Student: What is the target?

Tutor: It is an immunity repressor, or possibly one domain of it.

Student: Here is the target sequence: MSSATPAALHWVAPGSARQVQEAQYQGGRYQIYPWKGGWTFNRDDHPLLPKFDGVVDTECEAKLLCQNDYQKVARLIAWVEYILNNDPPLP

And here is the starting minibinder: SELDKPIPYELAVKRAGAPDSAAVTLPIELSKREAISVLKAYLKMDSKSPKKAKKNAKKLKKAVLAGEDGEVTYESKKGRKRSLIVRRLPPLQ

Backbone model:
Amino acid sequence: MSSATPAALHWVAPGSARQVQEAQYQGGRYQIYPWKGGWTFNRDDHPLLPKFDGVVDTECEAKLLCQNDYQKVARLIAWVEYILNNDPPLP
Amino acid sequence: SELDKPIPYELAVKRAGAPDSAAVTLPIELSKREAISVLKAYLKMDSKSPKKAKKNAKKLKKAVLAGEDGEVTYESKKGRKRSLIVRRLPPLQ
């Protein structure tokens, strides 16, 4: 049986980008980088998803927020795909 | 201050006229801000009529901002009549 929920975002540095880290998921990307003594984070905009961005004090906090958002995003995407491909049950 | 309250919302979809027990619930808790954003995006995607999607989103947004439950009925792009429900979850404490 395939995994229903992704376990963790996998963070990589995309080549020569200075301290930028990215994590890909199905349908988008998270990005974090240092900014003015803290760490900025964002997720690619998507028509079905609310905007997600901000600034926190540490890299670990940025990654934690992205991971928490991803748990919501993954469930939202799955729910939408289910509803679009199925009718809700009759009583 | 209303947007800062820790009272989460959830969304669900059912066939129009069905009891709430038949609704398919999005299994995440959403803040008021998140719920408004998601419901707008969802209605835009699944509603046959863009004008009705905007009208229904405004109605549900009013309910969420007031801290209340809400429900709208719409026709999906596949021609099915559905209801989108927003429910206020009880406080954890």
């Amino acid at each position: 049986m395939s995994s229903a929920t992704p376990a963790a975002l996998h963070w990589v540095a995309p080549g020569s980008a200075r301290q930028v880290q990215e994590a890909q998921y199905q349908g988008g990307r998270y990005q974090i980088y240092p900014w003015k003594g803290g760490w900025t984070f964002n997720r690619d905009d998507h028509p079905l998803l609310p905007k997600f961005d901000g600034v926190v004090d540490t890299e670990c906090e940025a990654k934690l927020l992205c991971q928490n958002d991803y748990q919501k995003v993954a469930r939202l995407i799955a729910w939408v795909e289910y509803i679009l491909n199925n009718d809700p049950p009759l009583p | 201050s209303e947007l800062d309250k820790p009272i989460p919302y959830e969304l669900a979809v059912k066939r129009a006229g069905a009891p709430d027990s038949a609704a398919v619930t999005l299994p995440i808790e959403l803040s008021k801000r998140e719920a408004i954003s998601v419901l707008k995006a969802y209605l835009k995607m699944d509603s046959k009529s863009p004008k009705k999607a905007k009208k229904n989103a405004k109605k549900l947004k009013k309910a969420v901002l007031a801290g209340e439950d809400g429900e709208v009925t719409y026709e999906s792009k596949k021609g099915r009549k559905r209801s989108l429900i927003v429910r206020r979850l009880p406080p954890l404490q």

Where does it sit?

Tutor: Along the target's helix around K72 to L84, the tail running on to P91, and the loop around L48 to P50. Every structure and outcome here is a model's prediction, with no binding measured.

Student: What does A22→S do in the binder's loop?

Tutor: The candidate scores level with the starting design. Alanine only grazes target P88 and P89, and serine is similarly marginal beside P89 and P91.

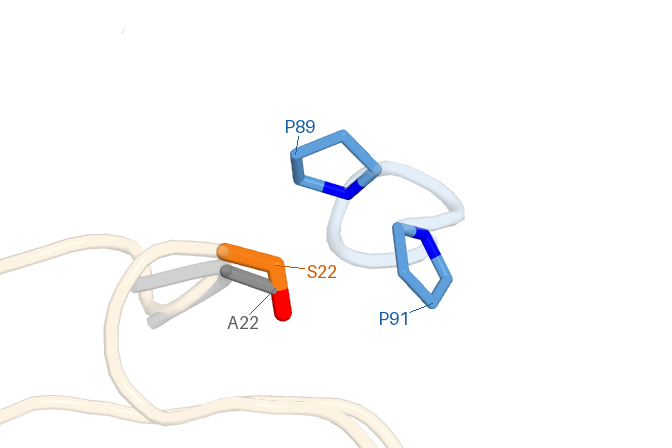
A22→S beside target P89 and P91, with the old side chain gray, the new one orange and target residues blue. The close-ups each come from a single predicted structure, whose polar contacts are dashed; the text counts only contacts that most of the models share.

Student: And T25→P, in strand 2?

Tutor: It is about as likely to bind, by the model. Threonine skims target W79, while proline makes a backbone hydrogen bond to it, with no evident benefit.

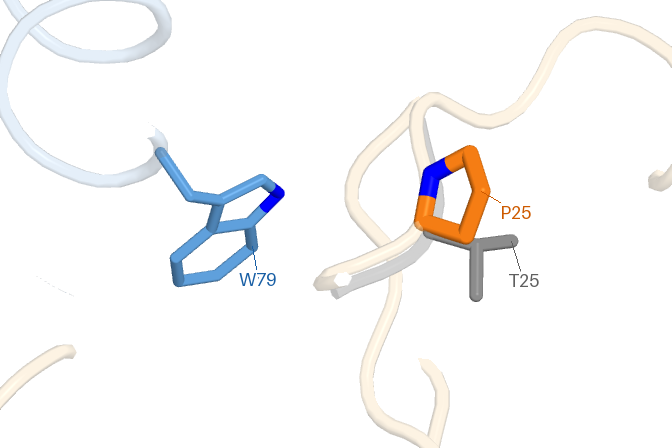
T25→P next to target W79.

Student: What about T25→S?

Tutor: The score hardly moves. Serine brushes target W79 as threonine does, so the missing methyl group seems unimportant.

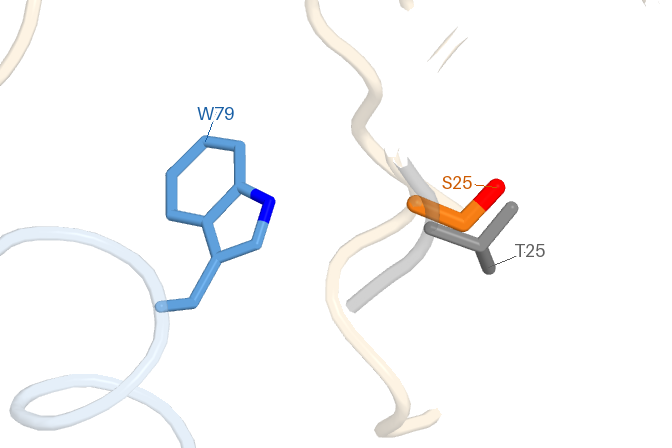
T25→S with target W79.

Student: How does S37→A fare in helix 1?

Tutor: No real difference in binding is expected. Both side chains rest against target P50, a contact that apparently needs no hydroxyl.

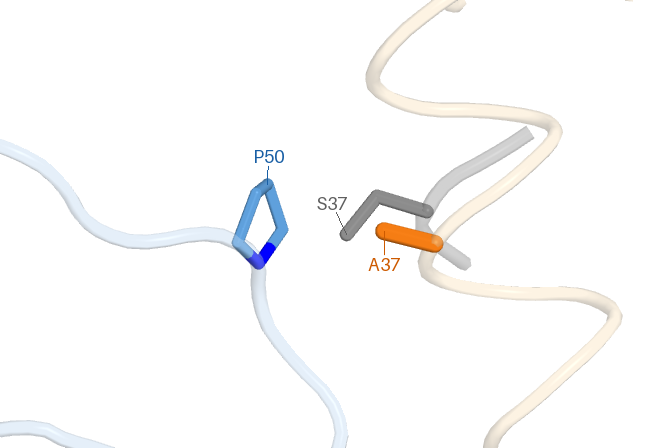
S37→A beside target P50.

Student: What happens with V24→I, in strand 2?

Tutor: It scores about the same. Isoleucine keeps valine's backbone hydrogen bond to target W79 and its contacts with Y82, I83 and P88. It also reaches P89, to no clear advantage.

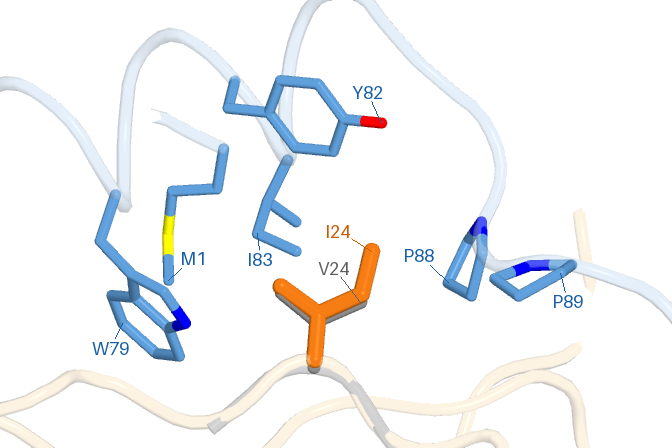
V24→I among target W79, Y82, I83, P88 and P89.

Student: And M45→I, in helix 1?

Tutor: The model finds it equally likely to bind. Either hydrophobic side chain lies against target L48 and L84.

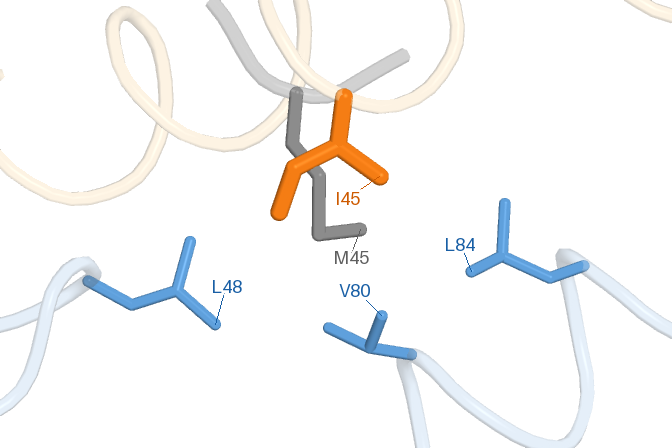
M45→I with target L48, V80 and L84.

Student: What about K78→I, in a binder loop?

Tutor: This candidate is roughly tied with the start. Lysine's hydrogen bond to the backbone of target L84 goes, and isoleucine only grazes D87, so that bond looks dispensable. The starting sequence remains the working design.

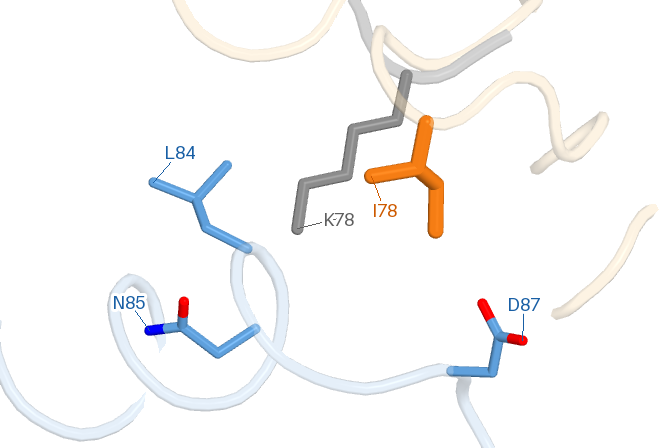
K78→I near target L84, N85 and D87.

Student: What does A22→F do?

Tutor: It is expected to be a stronger binder, and it becomes the working design. Where alanine hardly reaches the target's tail, phenylalanine lies against P89, L90 and P91. A broad ring suits these nonpolar residues, which may explain why it helps and serine does not.

Other contacts shift too. Binder L11 meets target W79, while binder L26 and the backbone of P27 engage target R75. Binder I28, S37 and Y42 lose contact with target R75, P50 and W79, respectively.

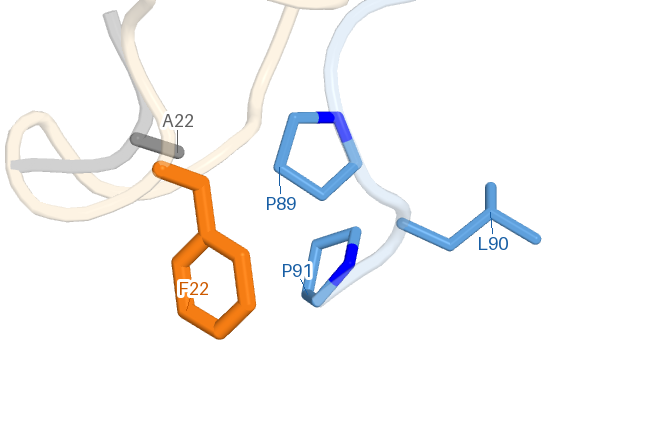
A22→F alongside target P89, L90 and P91.

Student: With F22 in place, how does P27→E do in strand 2?

Tutor: It scores on a par with the working design. Both residues hydrogen-bond to target R75 through the backbone, and glutamate gains no salt bridge.

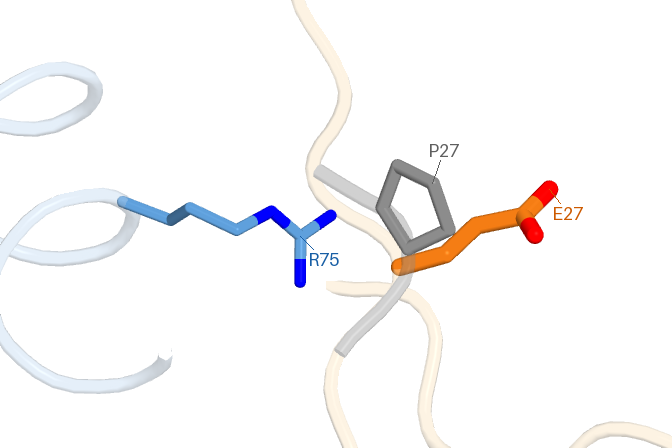
P27→E beside target R75.

Student: And K78→T?

Tutor: Predicted binding is essentially unchanged. In this working design, lysine only skims target L84 and N85, so little is lost when threonine makes no lasting contact.

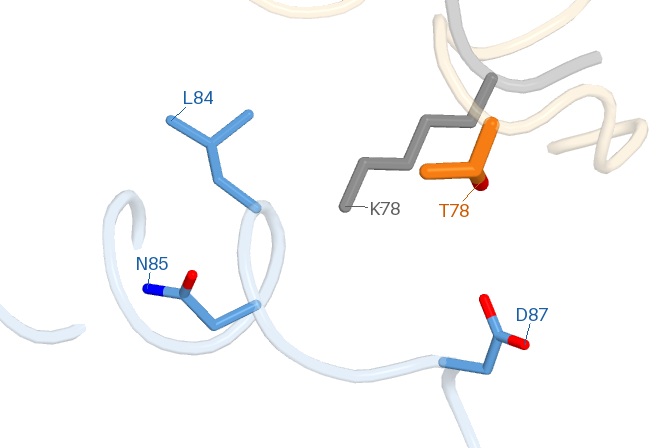
K78→T near target L84, N85 and D87.

Student: What about R80→E, in the binder's strand 4?

Tutor: It is about as likely to bind, by the model. A salt bridge with target D87 gives way to two neighboring negative charges, and binder R15 nestles less closely against D87. However, binder K78 forms its own salt bridge there, which may compensate.

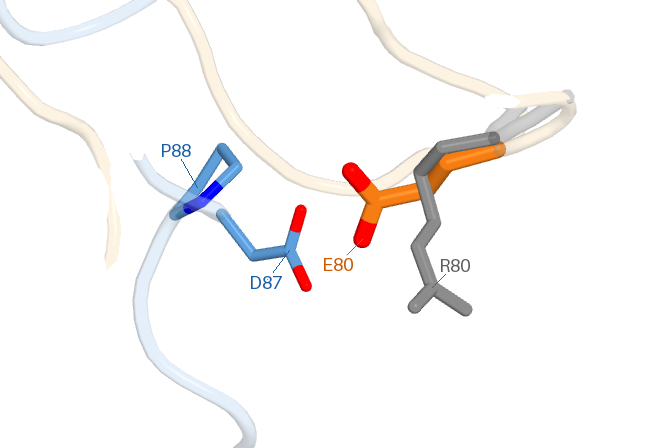
R80→E with target D87 and P88.

Student: How does L11→R fare in strand 1?

Tutor: It scores far below the working design. Leucine rests against target W79, but with arginine the model cannot place the binder reliably, so there are no new contacts to interpret. Plausibly, a charge is costly on this hydrophobic patch.

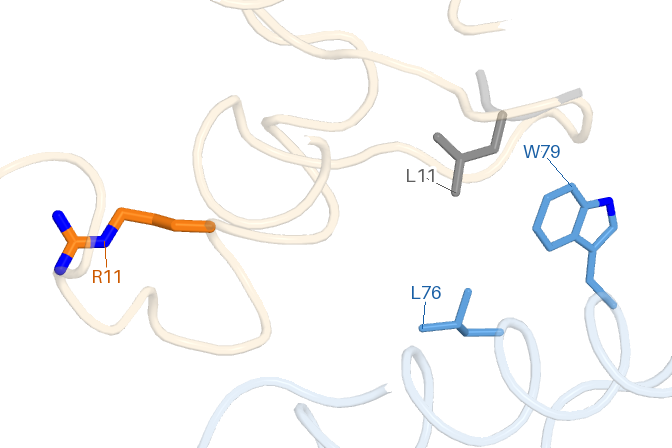
L11→R, overlaid on the working design's pose, with target L76 and W79.

Student: And R15→Q, in the same strand?

Tutor: Binding is expected to be similar. Glutamine gives up arginine's contact and salt bridge with target D87, but still hydrogen-bonds to the P88 backbone and touches P88 and L90. Binder R80 also settles against D87, perhaps covering the loss.

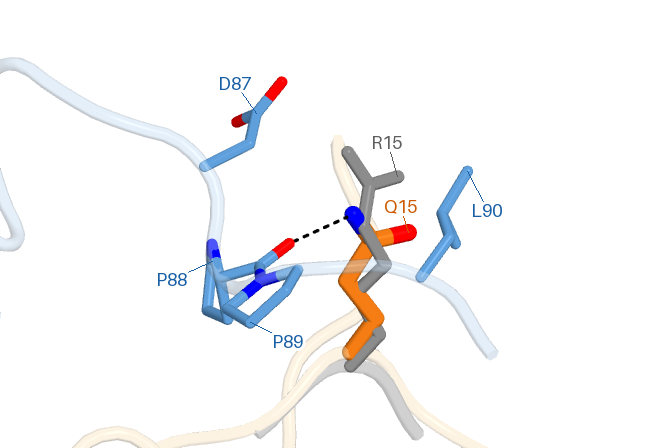
R15→Q along target D87, P88, P89 and L90.

Student: What happens with P27→Y?

Tutor: The two designs score much alike. The backbone hydrogen bond to target R75 persists, as it does with glutamate, although binder E29 loses its backbone bond to target K72. Side-chain identity seems to matter little here.

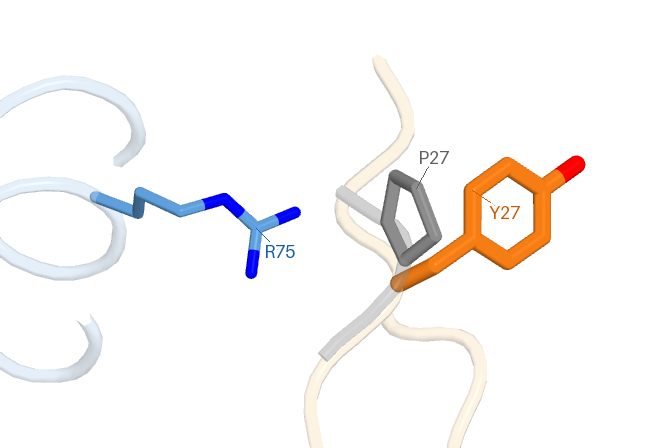
P27→Y next to target R75.

Student: What about L11→F?

Tutor: The model rates it about equally likely to bind. Phenylalanine takes over leucine's contact with target W79, and binder V38 picks up target P50. Together with the arginine result, this suggests the position needs hydrophobic character more than one exact shape.

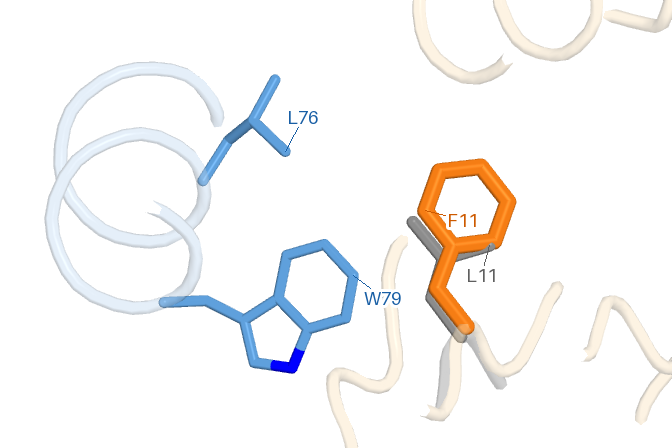
L11→F with target L76 and W79.

Student: How does L30→D do, in strand 2?

Tutor: It is expected to be a much weaker binder. Leucine lies against target K72, whereas aspartate forms a salt bridge with it. Binder I28 and E29 lose their contacts with that lysine, and binder E34 leaves target P50. Binder Y42 and M45 do gain contacts with target W79 and L84. My inference is that the charge pair cannot replace the nonpolar cover around the lysine's long side chain.

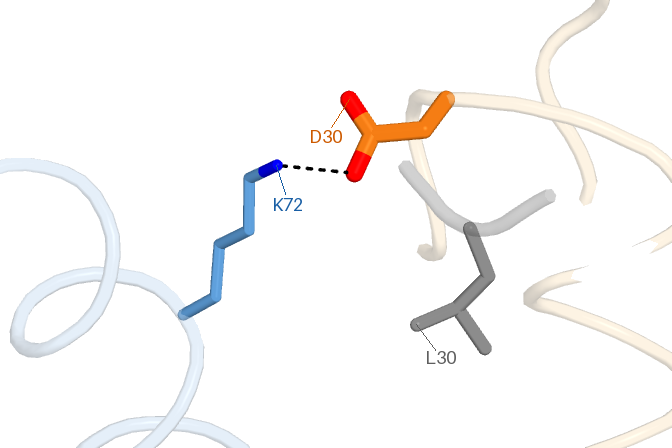
L30→D beside target K72.

Student: And R15→H?

Tutor: There is no clear movement in the score. Histidine loses the salt bridge but still touches target D87, P88 and L90, and keeps the hydrogen bond to the P88 backbone. As with glutamine, binder R80 rests against D87.

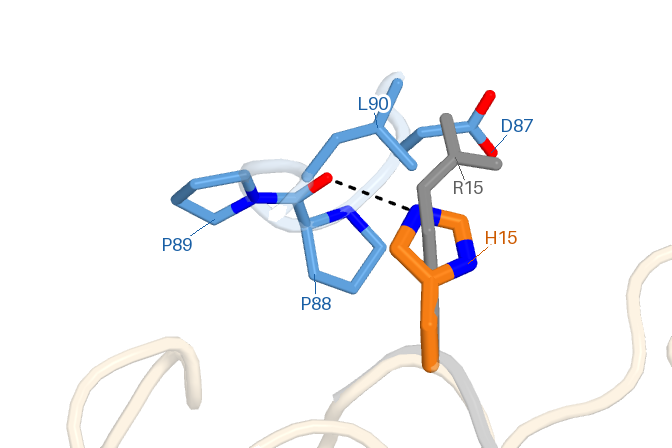
R15→H along target D87, P88, P89 and L90.

Student: What does Y42→L do in helix 1?

Tutor: The candidate is more likely to bind, by the model, and becomes the working design. Tyrosine contacts target V80 and I83, while leucine meets W79 instead. Binder R33 now reaches target P50, and binder S37 hydrogen-bonds to the backbone of target L48.

The smaller side chain may let the helix seat better. There are possible costs, since binder E34 approaches the like-charged target D69, and binder R15 keeps only its salt bridge at target D87.

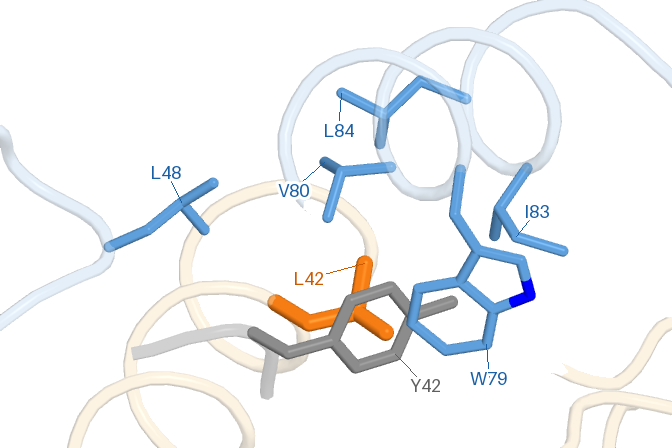
Y42→L among target L48, W79, V80, I83 and L84.

Student: Which design comes out best overall?

Tutor: The one carrying A22→F + Y42→L. It scores far above the start, and its interface is predicted with confidence.

Its sequence is: SELDKPIPYELAVKRAGAPDSFAVTLPIELSKREAISVLKALLKMDSKSPKKAKKNAKKLKKAVLAGEDGEVTYESKKGRKRSLIVRRLPPLQ

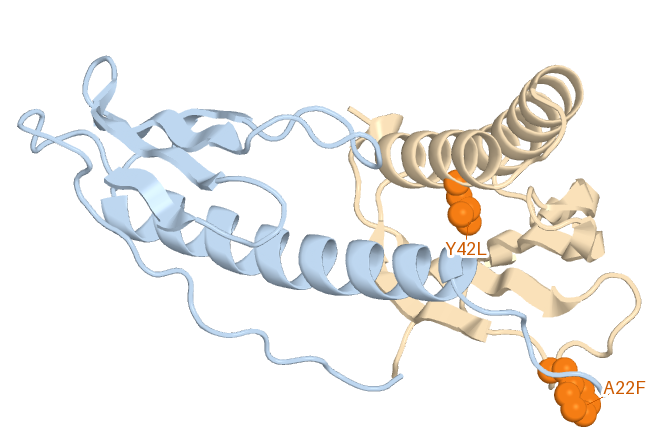
The final complex, with the target pale blue, the binder pale orange and the side chains that differ from the start as orange spheres.

Student: So what does this target want from a binder?

Tutor: The predictions favor hydrophobic cover over its helix. Binder L11, V13, V24, L26 and L42 gather around target W79, while binder I28 and L30 lie against target K72. Leucine or phenylalanine suits binder position 11, leucine is preferred to tyrosine at 42, and methionine or isoleucine serves at 45, facing target L48 and L84. For the target's proline-rich tail, they favor a large ring at binder position 22 over alanine or serine.

Polar contacts surround this core, including backbone hydrogen bonds from binder positions 24 and 27 and salt bridges to target D87. Either the R15 or the R80 bridge can go with little predicted effect, though losing both is untested. Binder positions 25, 27 and 78 tolerate the alternatives tried. The changes to avoid are arginine at 11 and aspartate at 30, both of which trade a nonpolar contact for a charge, even when that charge finds a partner, as the aspartate does.